The target was a type II toxin-antitoxin system HicA family toxin from Dermabacter.

Target sequence: MVKPLKYRDAAKVLRARGWRHDSTRGSHEKWKHPLNPSPIILPAHPEISPGVIRSIARTLGSQAPKEWR

Starting antibody Fv: VH: QVQLQESGPGLVKPSETLSLTCTVSGGSVSSDDWSWIRQPPGKGLEWIGYIYSSVYPEYNPSLKSRVTISVDTAKNQFSLNLNSVTAADTAVYYCARDGKVKSSSGRTQTVMDVWGQGTPVTVSS VL: DIVMTQSPLSLPVTPGEPASMSCRSSQSVLNTNGYNFLDWYLQKPGQSPQLLIYLASNRFSGVSDRFSGSGSGTNFTLKISRVEAEDVGVYYCMQILEPPDTFGPGTKVDIK

All structures and binding outcomes here came from computed predictions, not from measurements.

## Trial 1

H:K100G with L:F37L was predicted to diminish binding relative to the starting design. (H: and L: mark the binder's heavy and light chains, target residues have no prefix, and each chain is numbered sequentially.) H:K100 had formed a salt bridge with D22, while L:F37 had rested against T24, R25 and G26. The variant could not be placed reliably on the target, so its contacts were unknown.

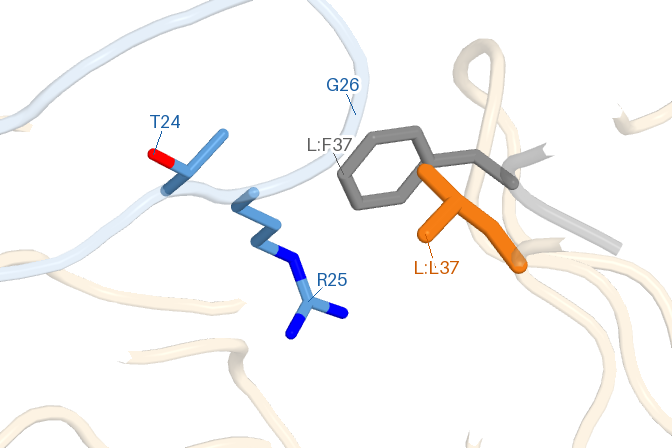
L:F37L beside T24, R25 and G26, with the old side chain gray, the new one orange and target residues blue. Each close-up shows one of several predicted models, with close polar atoms joined by dashes; the text follows the consensus of the predictions, so the two can differ.

## Trial 2

Predicted affinity decreased with H:E58D, H:K100I and L:Y35D. Of the original residues, only H:K100 had held a steady target contact. Isoleucine cannot pair with the charge on D22, a plausible cost, although no dependable model of the complex emerged.

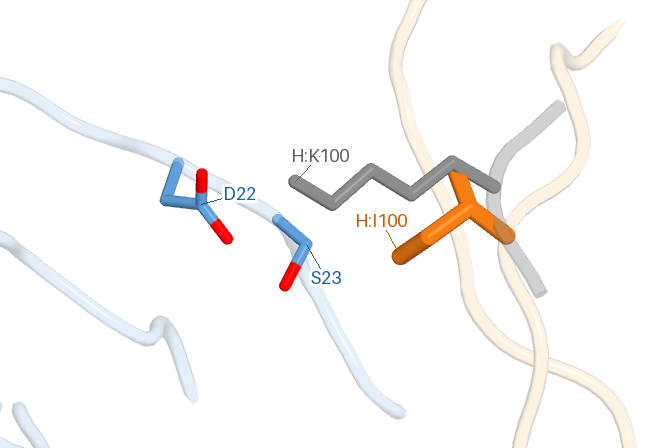
H:K100I near D22 and S23.

## Trial 3

Together, H:K100I, H:Q109L and L:F37Y were predicted to destabilize the complex. The lysine facing D22 was again removed, the ring against T24 through G26 gained a hydroxyl, and leucine replaced a glutamine that had only grazed T24. The resulting geometry was too uncertain to interpret.

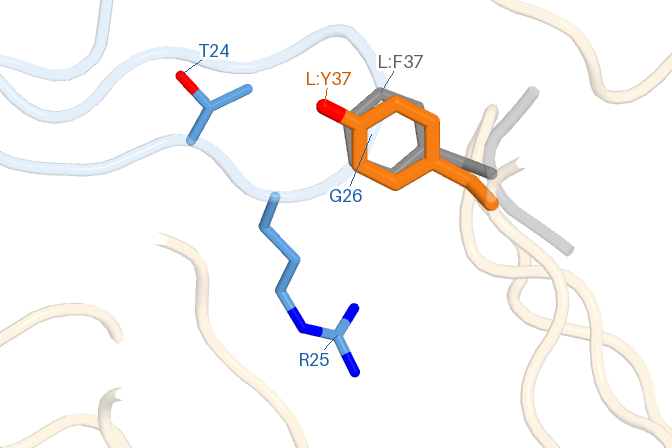
L:F37Y alongside T24, R25 and G26.

## Trial 4

The combination of H:S53G, H:Q109K and L:N31L lowered predicted affinity. H:S53 had hydrogen-bonded to K30, and L:N31 to the backbone of G26. Neither replacement offers a side-chain hydrogen bond, which may have mattered, but the binding mode remained unresolved.

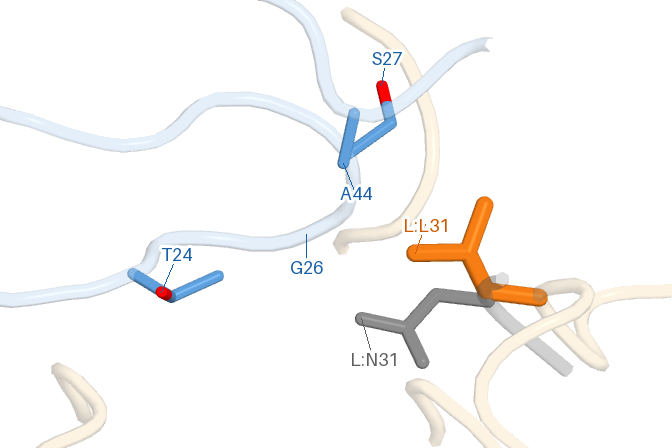
L:N31L with T24, G26, S27 and A44.

## Trial 5

H:D98E, H:K100I and L:L97F were predicted to diminish binding sharply. They lengthened an acid paired with R25, removed the charge paired with D22 and enlarged a residue lying against G26 and S27. Without a trustworthy structure, the size of the loss went unexplained.

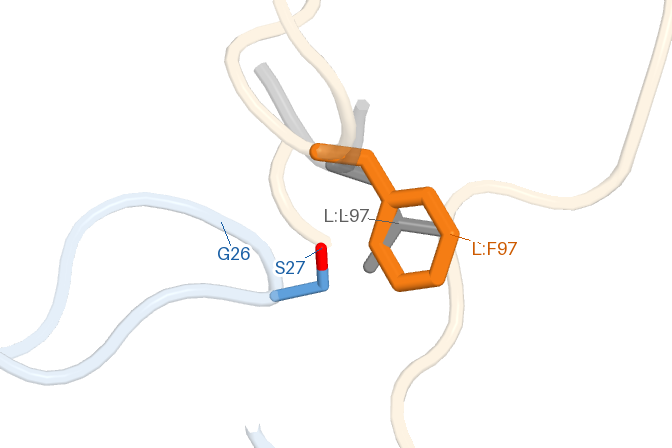
L:L97F next to G26 and S27.

## Trial 6

Combining H:K100I and L:L97F with L:E98Q also decreased predicted affinity. L:E98 had hydrogen-bonded to S27, as glutamine could in principle, but the new contacts could not be established. Every variant lacking H:K100 had fared worse, suggesting that its salt bridge helped, though that position was never changed alone.

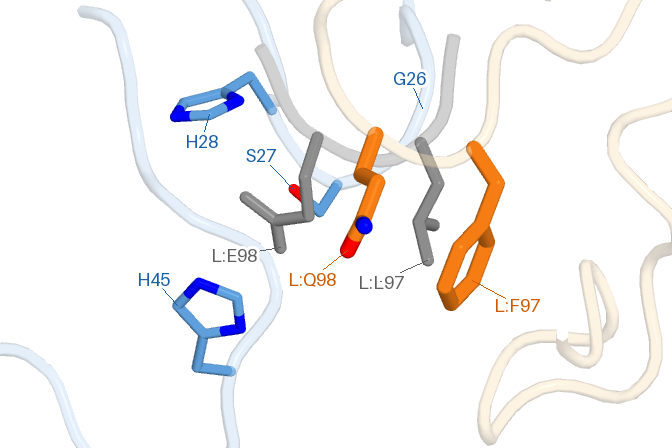
L:L97F and L:E98Q near G26, S27, H28 and H45.

## Trial 7

The substitutions H:R107H, H:T108S and L:L97F were predicted to destabilize the complex, leaving the starting design as the running best. H:R107 had formed a hydrogen bond with H21 and a salt bridge with E29, and H:T108 had leaned on S23. A shorter, mostly neutral histidine would probably give up that bridge, though no reliable placement was available to confirm it.

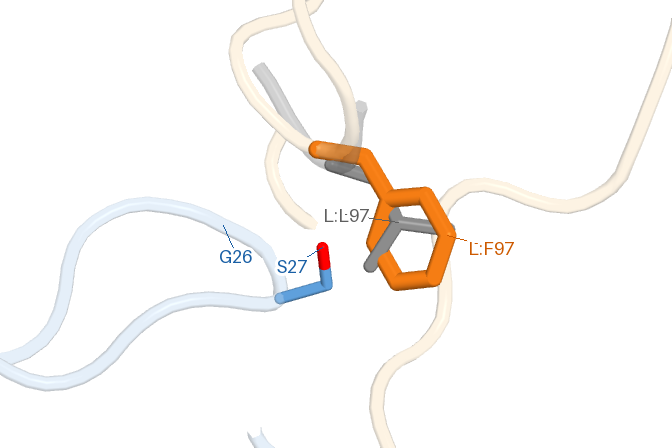
L:L97F shown with G26 and S27.

## Trial 8

H:T108N, H:T110D and L:L97F were predicted to boost binding, and this variant became the running best. In CDR-H3, both new residues kept their backbone hydrogen bonds with T24. H:N108 added a hydrogen bond to the D22 backbone, while H:D110 gained one to S23 and salt bridges with R25 and K30. L:F97 made the same contacts as leucine, so the added polar contacts seemed the likelier source of the gain.

Elsewhere, H:Y52 engaged D22 and K30, while H:D33 came close to the like-charged D22. The H:S53 bond to K30 and the L:P99 contact with H28 disappeared.

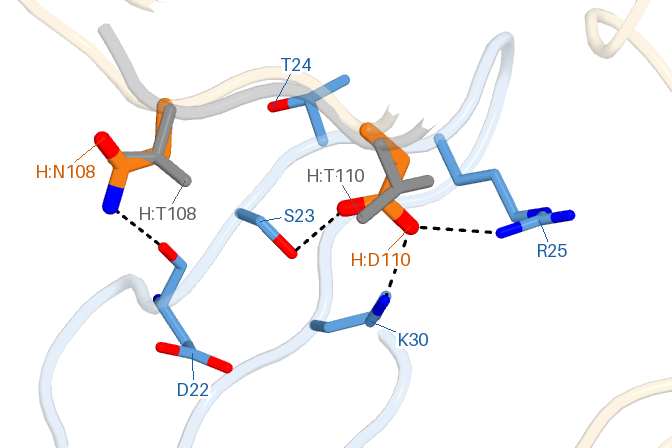
H:T108N and H:T110D among D22, S23, T24, R25 and K30.

## Trial 9

Predicted affinity fell steeply with H:Q109Y, H:D110Y and L:T32V. Bulky tyrosine replaced the acid that had bridged R25 and K30, and valine lacked the hydroxyl with which L:T32 had bonded to the A44 backbone. Adjacent tyrosines may have crowded the target strand around T24, but the model was too uncertain to show this.

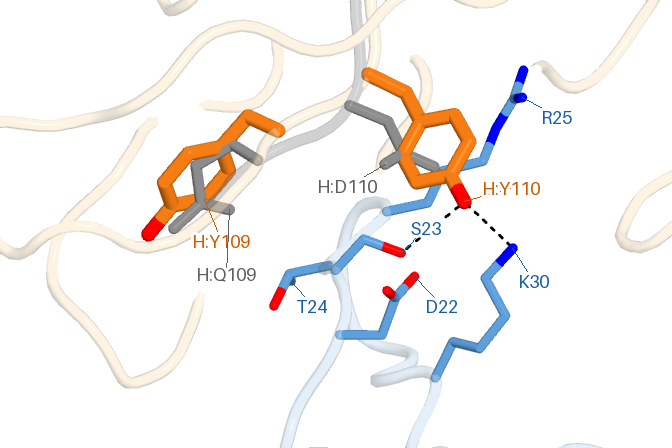
H:D110Y and H:Q109Y near D22, S23, T24, R25 and K30.

## Trial 10

L:F37N and the reversion L:F97L were predicted to stabilize the complex, and both were carried forward. L:N37 touched only G26, giving up the ring's contacts with T24 and R25. L:L97 retained the packing and hydrogen bonds at G26 and S27, and H:K100 lost some packing against D22. These contacts did not explain the improvement.

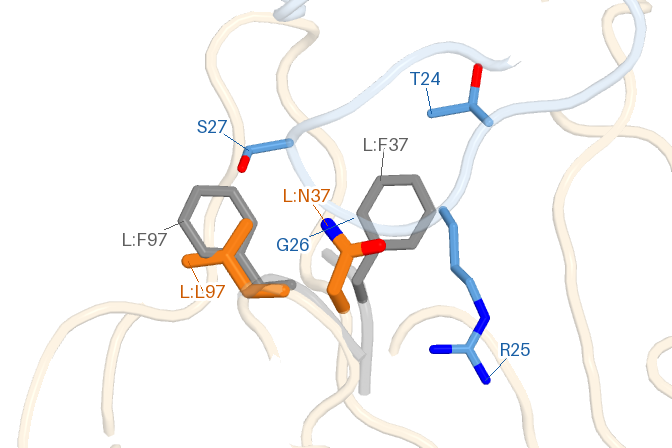
L:F97L and L:F37N around T24, R25, G26 and S27.

## Trial 11

With H:V55T, H:D110V and L:T32Y, predicted affinity increased, and all three entered the running best. In CDR-L1, L:Y32 exchanged a hydrogen bond to the A44 backbone for broad packing across Y7, A44, H45 and P46. H:V110 gave up aspartate's salt bridges and its bond to S23, but kept the backbone pairing with T24 and lay against T24 and R25. H:T55 had no steady contact.

H:Y52 let go of D22 and K30, and the like-charge approach of H:D33 to D22 vanished as another appeared between H:K100 and K32. The new aromatic packing may have outweighed the lost polar contacts, though no substitution was isolated.

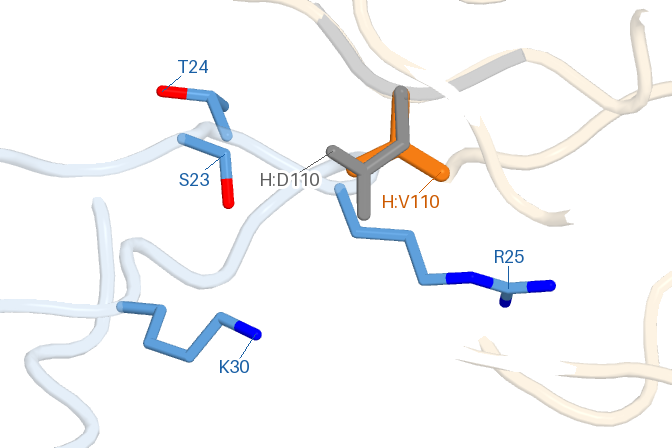
H:D110V beside S23, T24, R25 and K30.

## Trial 12

Introducing H:D98E, L:L97R and L:D101Y was predicted to diminish binding. H:E98 preserved its salt bridge with R25, but L:Y101 offered only packing where aspartate had supplied a charge partner. R25 also lost contact with L:I96 while gaining a hydrogen bond from H:Y50. L:R97 kept just its backbone pairing with S27, and the L:E98 bond to S27 disappeared. A looser hold on R25 through S27 was a likely cause.

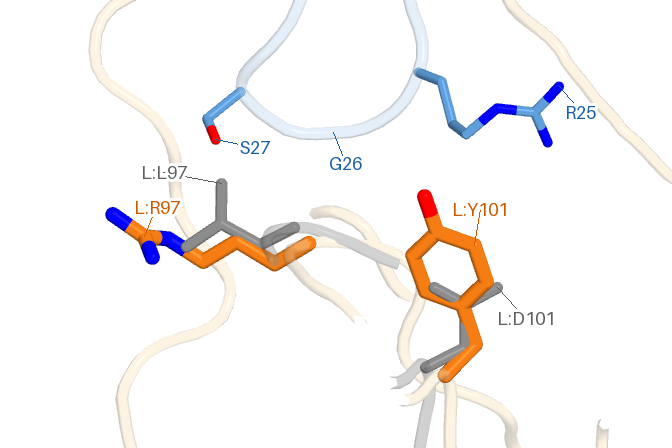
L:L97R and L:D101Y with R25, G26 and S27.

## Trial 13

A large decrease in predicted affinity followed H:Y52S and H:R107Y. H:S52 gained a hydrogen bond to K30 but no longer covered P39 and I41. H:S53 and H:Y56 also left P39, although H:S54 reached it. H:Y107 still lay against H21 but could not replace the salt bridge with E29. Either the lost hydrophobic cover or the lost charge pair could have been responsible.

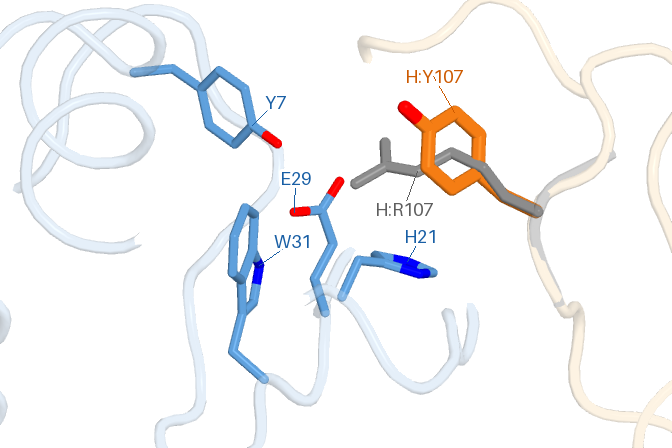
H:R107Y near Y7, H21, E29 and W31.

## Trial 14

H:S35K and L:I96R were predicted to destabilize the complex. H:K35 brought a positive charge close to R25, while L:R96 lost isoleucine's packing on that arginine and merely brushed G26. R25 gained a salt bridge with H:D33 but lost the one with L:D101. Added positive charge probably suited this acidic pocket poorly.

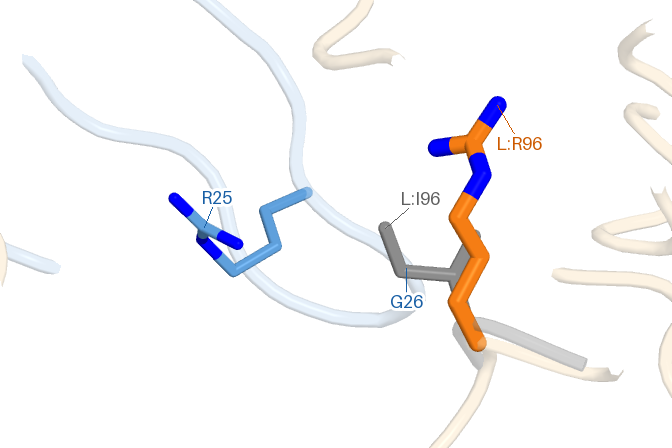
L:I96R beside R25 and G26.

## Trial 15

H:Q109L, with the reversions H:V110T and L:Y32T, was predicted to diminish binding greatly. L:T32 recovered its bond to the A44 backbone but surrendered the ring's broad packing. H:L109 traded a hydrogen bond to the T24 backbone for packing, H:T110 added such a bond, and CDR-H2 contacts shifted from P39 toward K30 and I41. The result was consistent with an important role for L:Y32, without proving it.

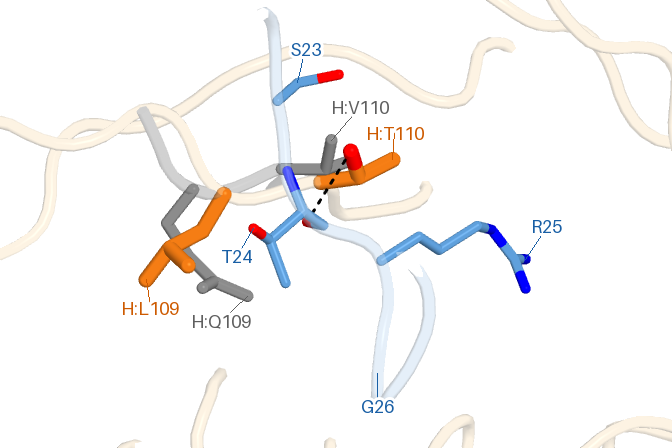
H:V110T and H:Q109L along S23, T24, R25 and G26.

## Trial 16

Predicted affinity decreased after H:D33Y and H:Y56F. H:F56 stayed against P39, as tyrosine had, whereas H:Y33 exchanged the K30 salt bridge for packing on R25. L:L97 also slipped off G26. The missing charge pair seemed the most direct explanation.

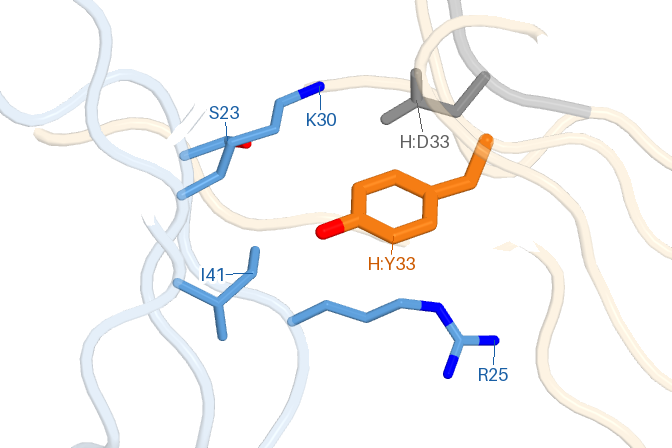
H:D33Y among S23, R25, K30 and I41.

## Trial 17

The set H:Y52G, L:Y32F and L:N37Y was predicted to destabilize the complex. L:F32 covered the same patch as tyrosine, and L:Y37 reached T24 as well as G26. Glycine, however, removed the H:Y52 contacts with P39 and I41, and H:S53 and H:Y56 again left P39. As in trial 13, weakened CDR-H2 packing was a plausible cause.

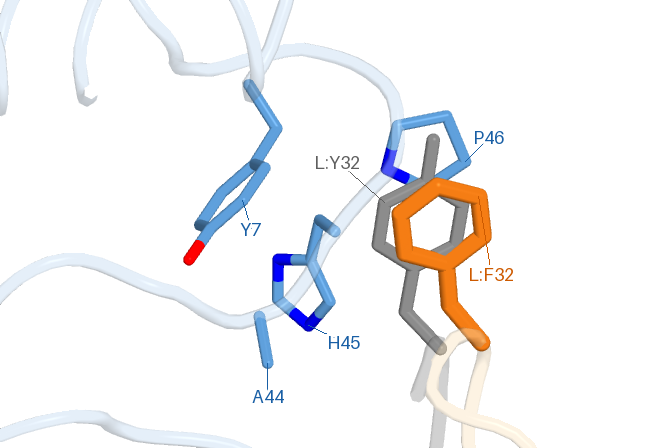
L:Y32F against Y7, A44, H45 and P46.

## Trial 18

H:D33E, L:Y32V and L:E98R decreased predicted affinity. H:E33 bridged to R25 as well as K30, but the smaller L:V32 kept only A44 and P46, losing Y7 and H45. L:R98 gave up the hydrogen bond to S27. The extra salt bridge apparently did not offset these losses.

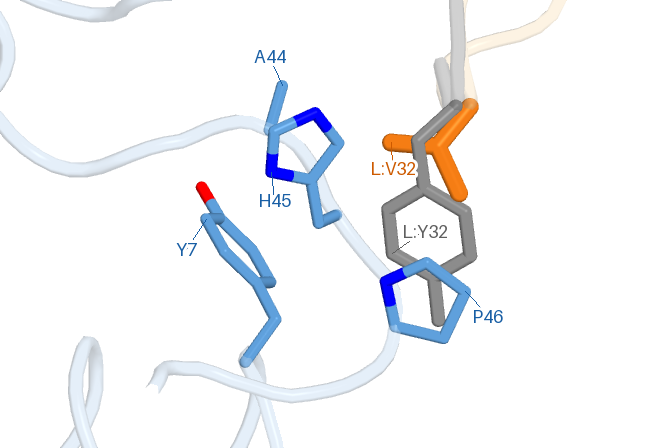
L:Y32V with Y7, A44, H45 and P46.

## The final design

The best design overall came from trial 11 and was predicted to bind far better than the start, with a confidently modelled interface. It carried H:V55T, H:T108N, H:T110V, L:T32Y and L:F37N.

Final sequence: VH: QVQLQESGPGLVKPSETLSLTCTVSGGSVSSDDWSWIRQPPGKGLEWIGYIYSSTYPEYNPSLKSRVTISVDTAKNQFSLNLNSVTAADTAVYYCARDGKVKSSSGRNQVVMDVWGQGTPVTVSS VL: DIVMTQSPLSLPVTPGEPASMSCRSSQSVLNYNGYNNLDWYLQKPGQSPQLLIYLASNRFSGVSDRFSGSGSGTNFTLKISRVEAEDVGVYYCMQILEPPDTFGPGTKVDIK

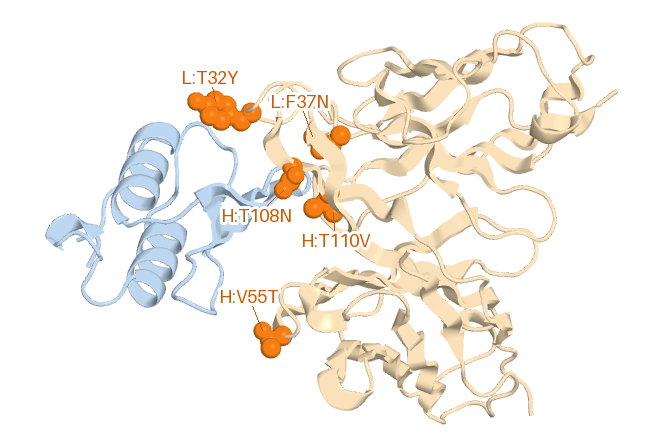
The whole final complex, with the target pale blue, the binder pale orange and side chains that differ from the start as orange spheres.

## What the predictions favored

Because substitutions always came in groups, preferences at single positions remained inferences. The predicted interface centered on D22 through S27. H:N108 and H:V110 paired with the T24 backbone, and L:L97 with that of S27, supported by hydrogen bonds from H:Q109, L:N31 and L:E98. R25 sat between the acids H:D98 and L:D101, with packing from H:Y50 and L:I96.

Around that center, the predictions favored complementary charges: an acid at H:33 for K30, lysine at H:100 for D22 and arginine at H:107 for E29. They also favored aromatic cover on both flanks, from H:Y52 over P39 and I41 and from L:Y32 over Y7 and A44 through P46. L:37 needed no ring, and both aspartate and valine at H:110 appeared in improved designs.

The predictions argued against placing positive charge near R25 or S27, replacing salt-bridging residues with tyrosine or other neutral side chains, and shrinking the rings at H:52 and L:32.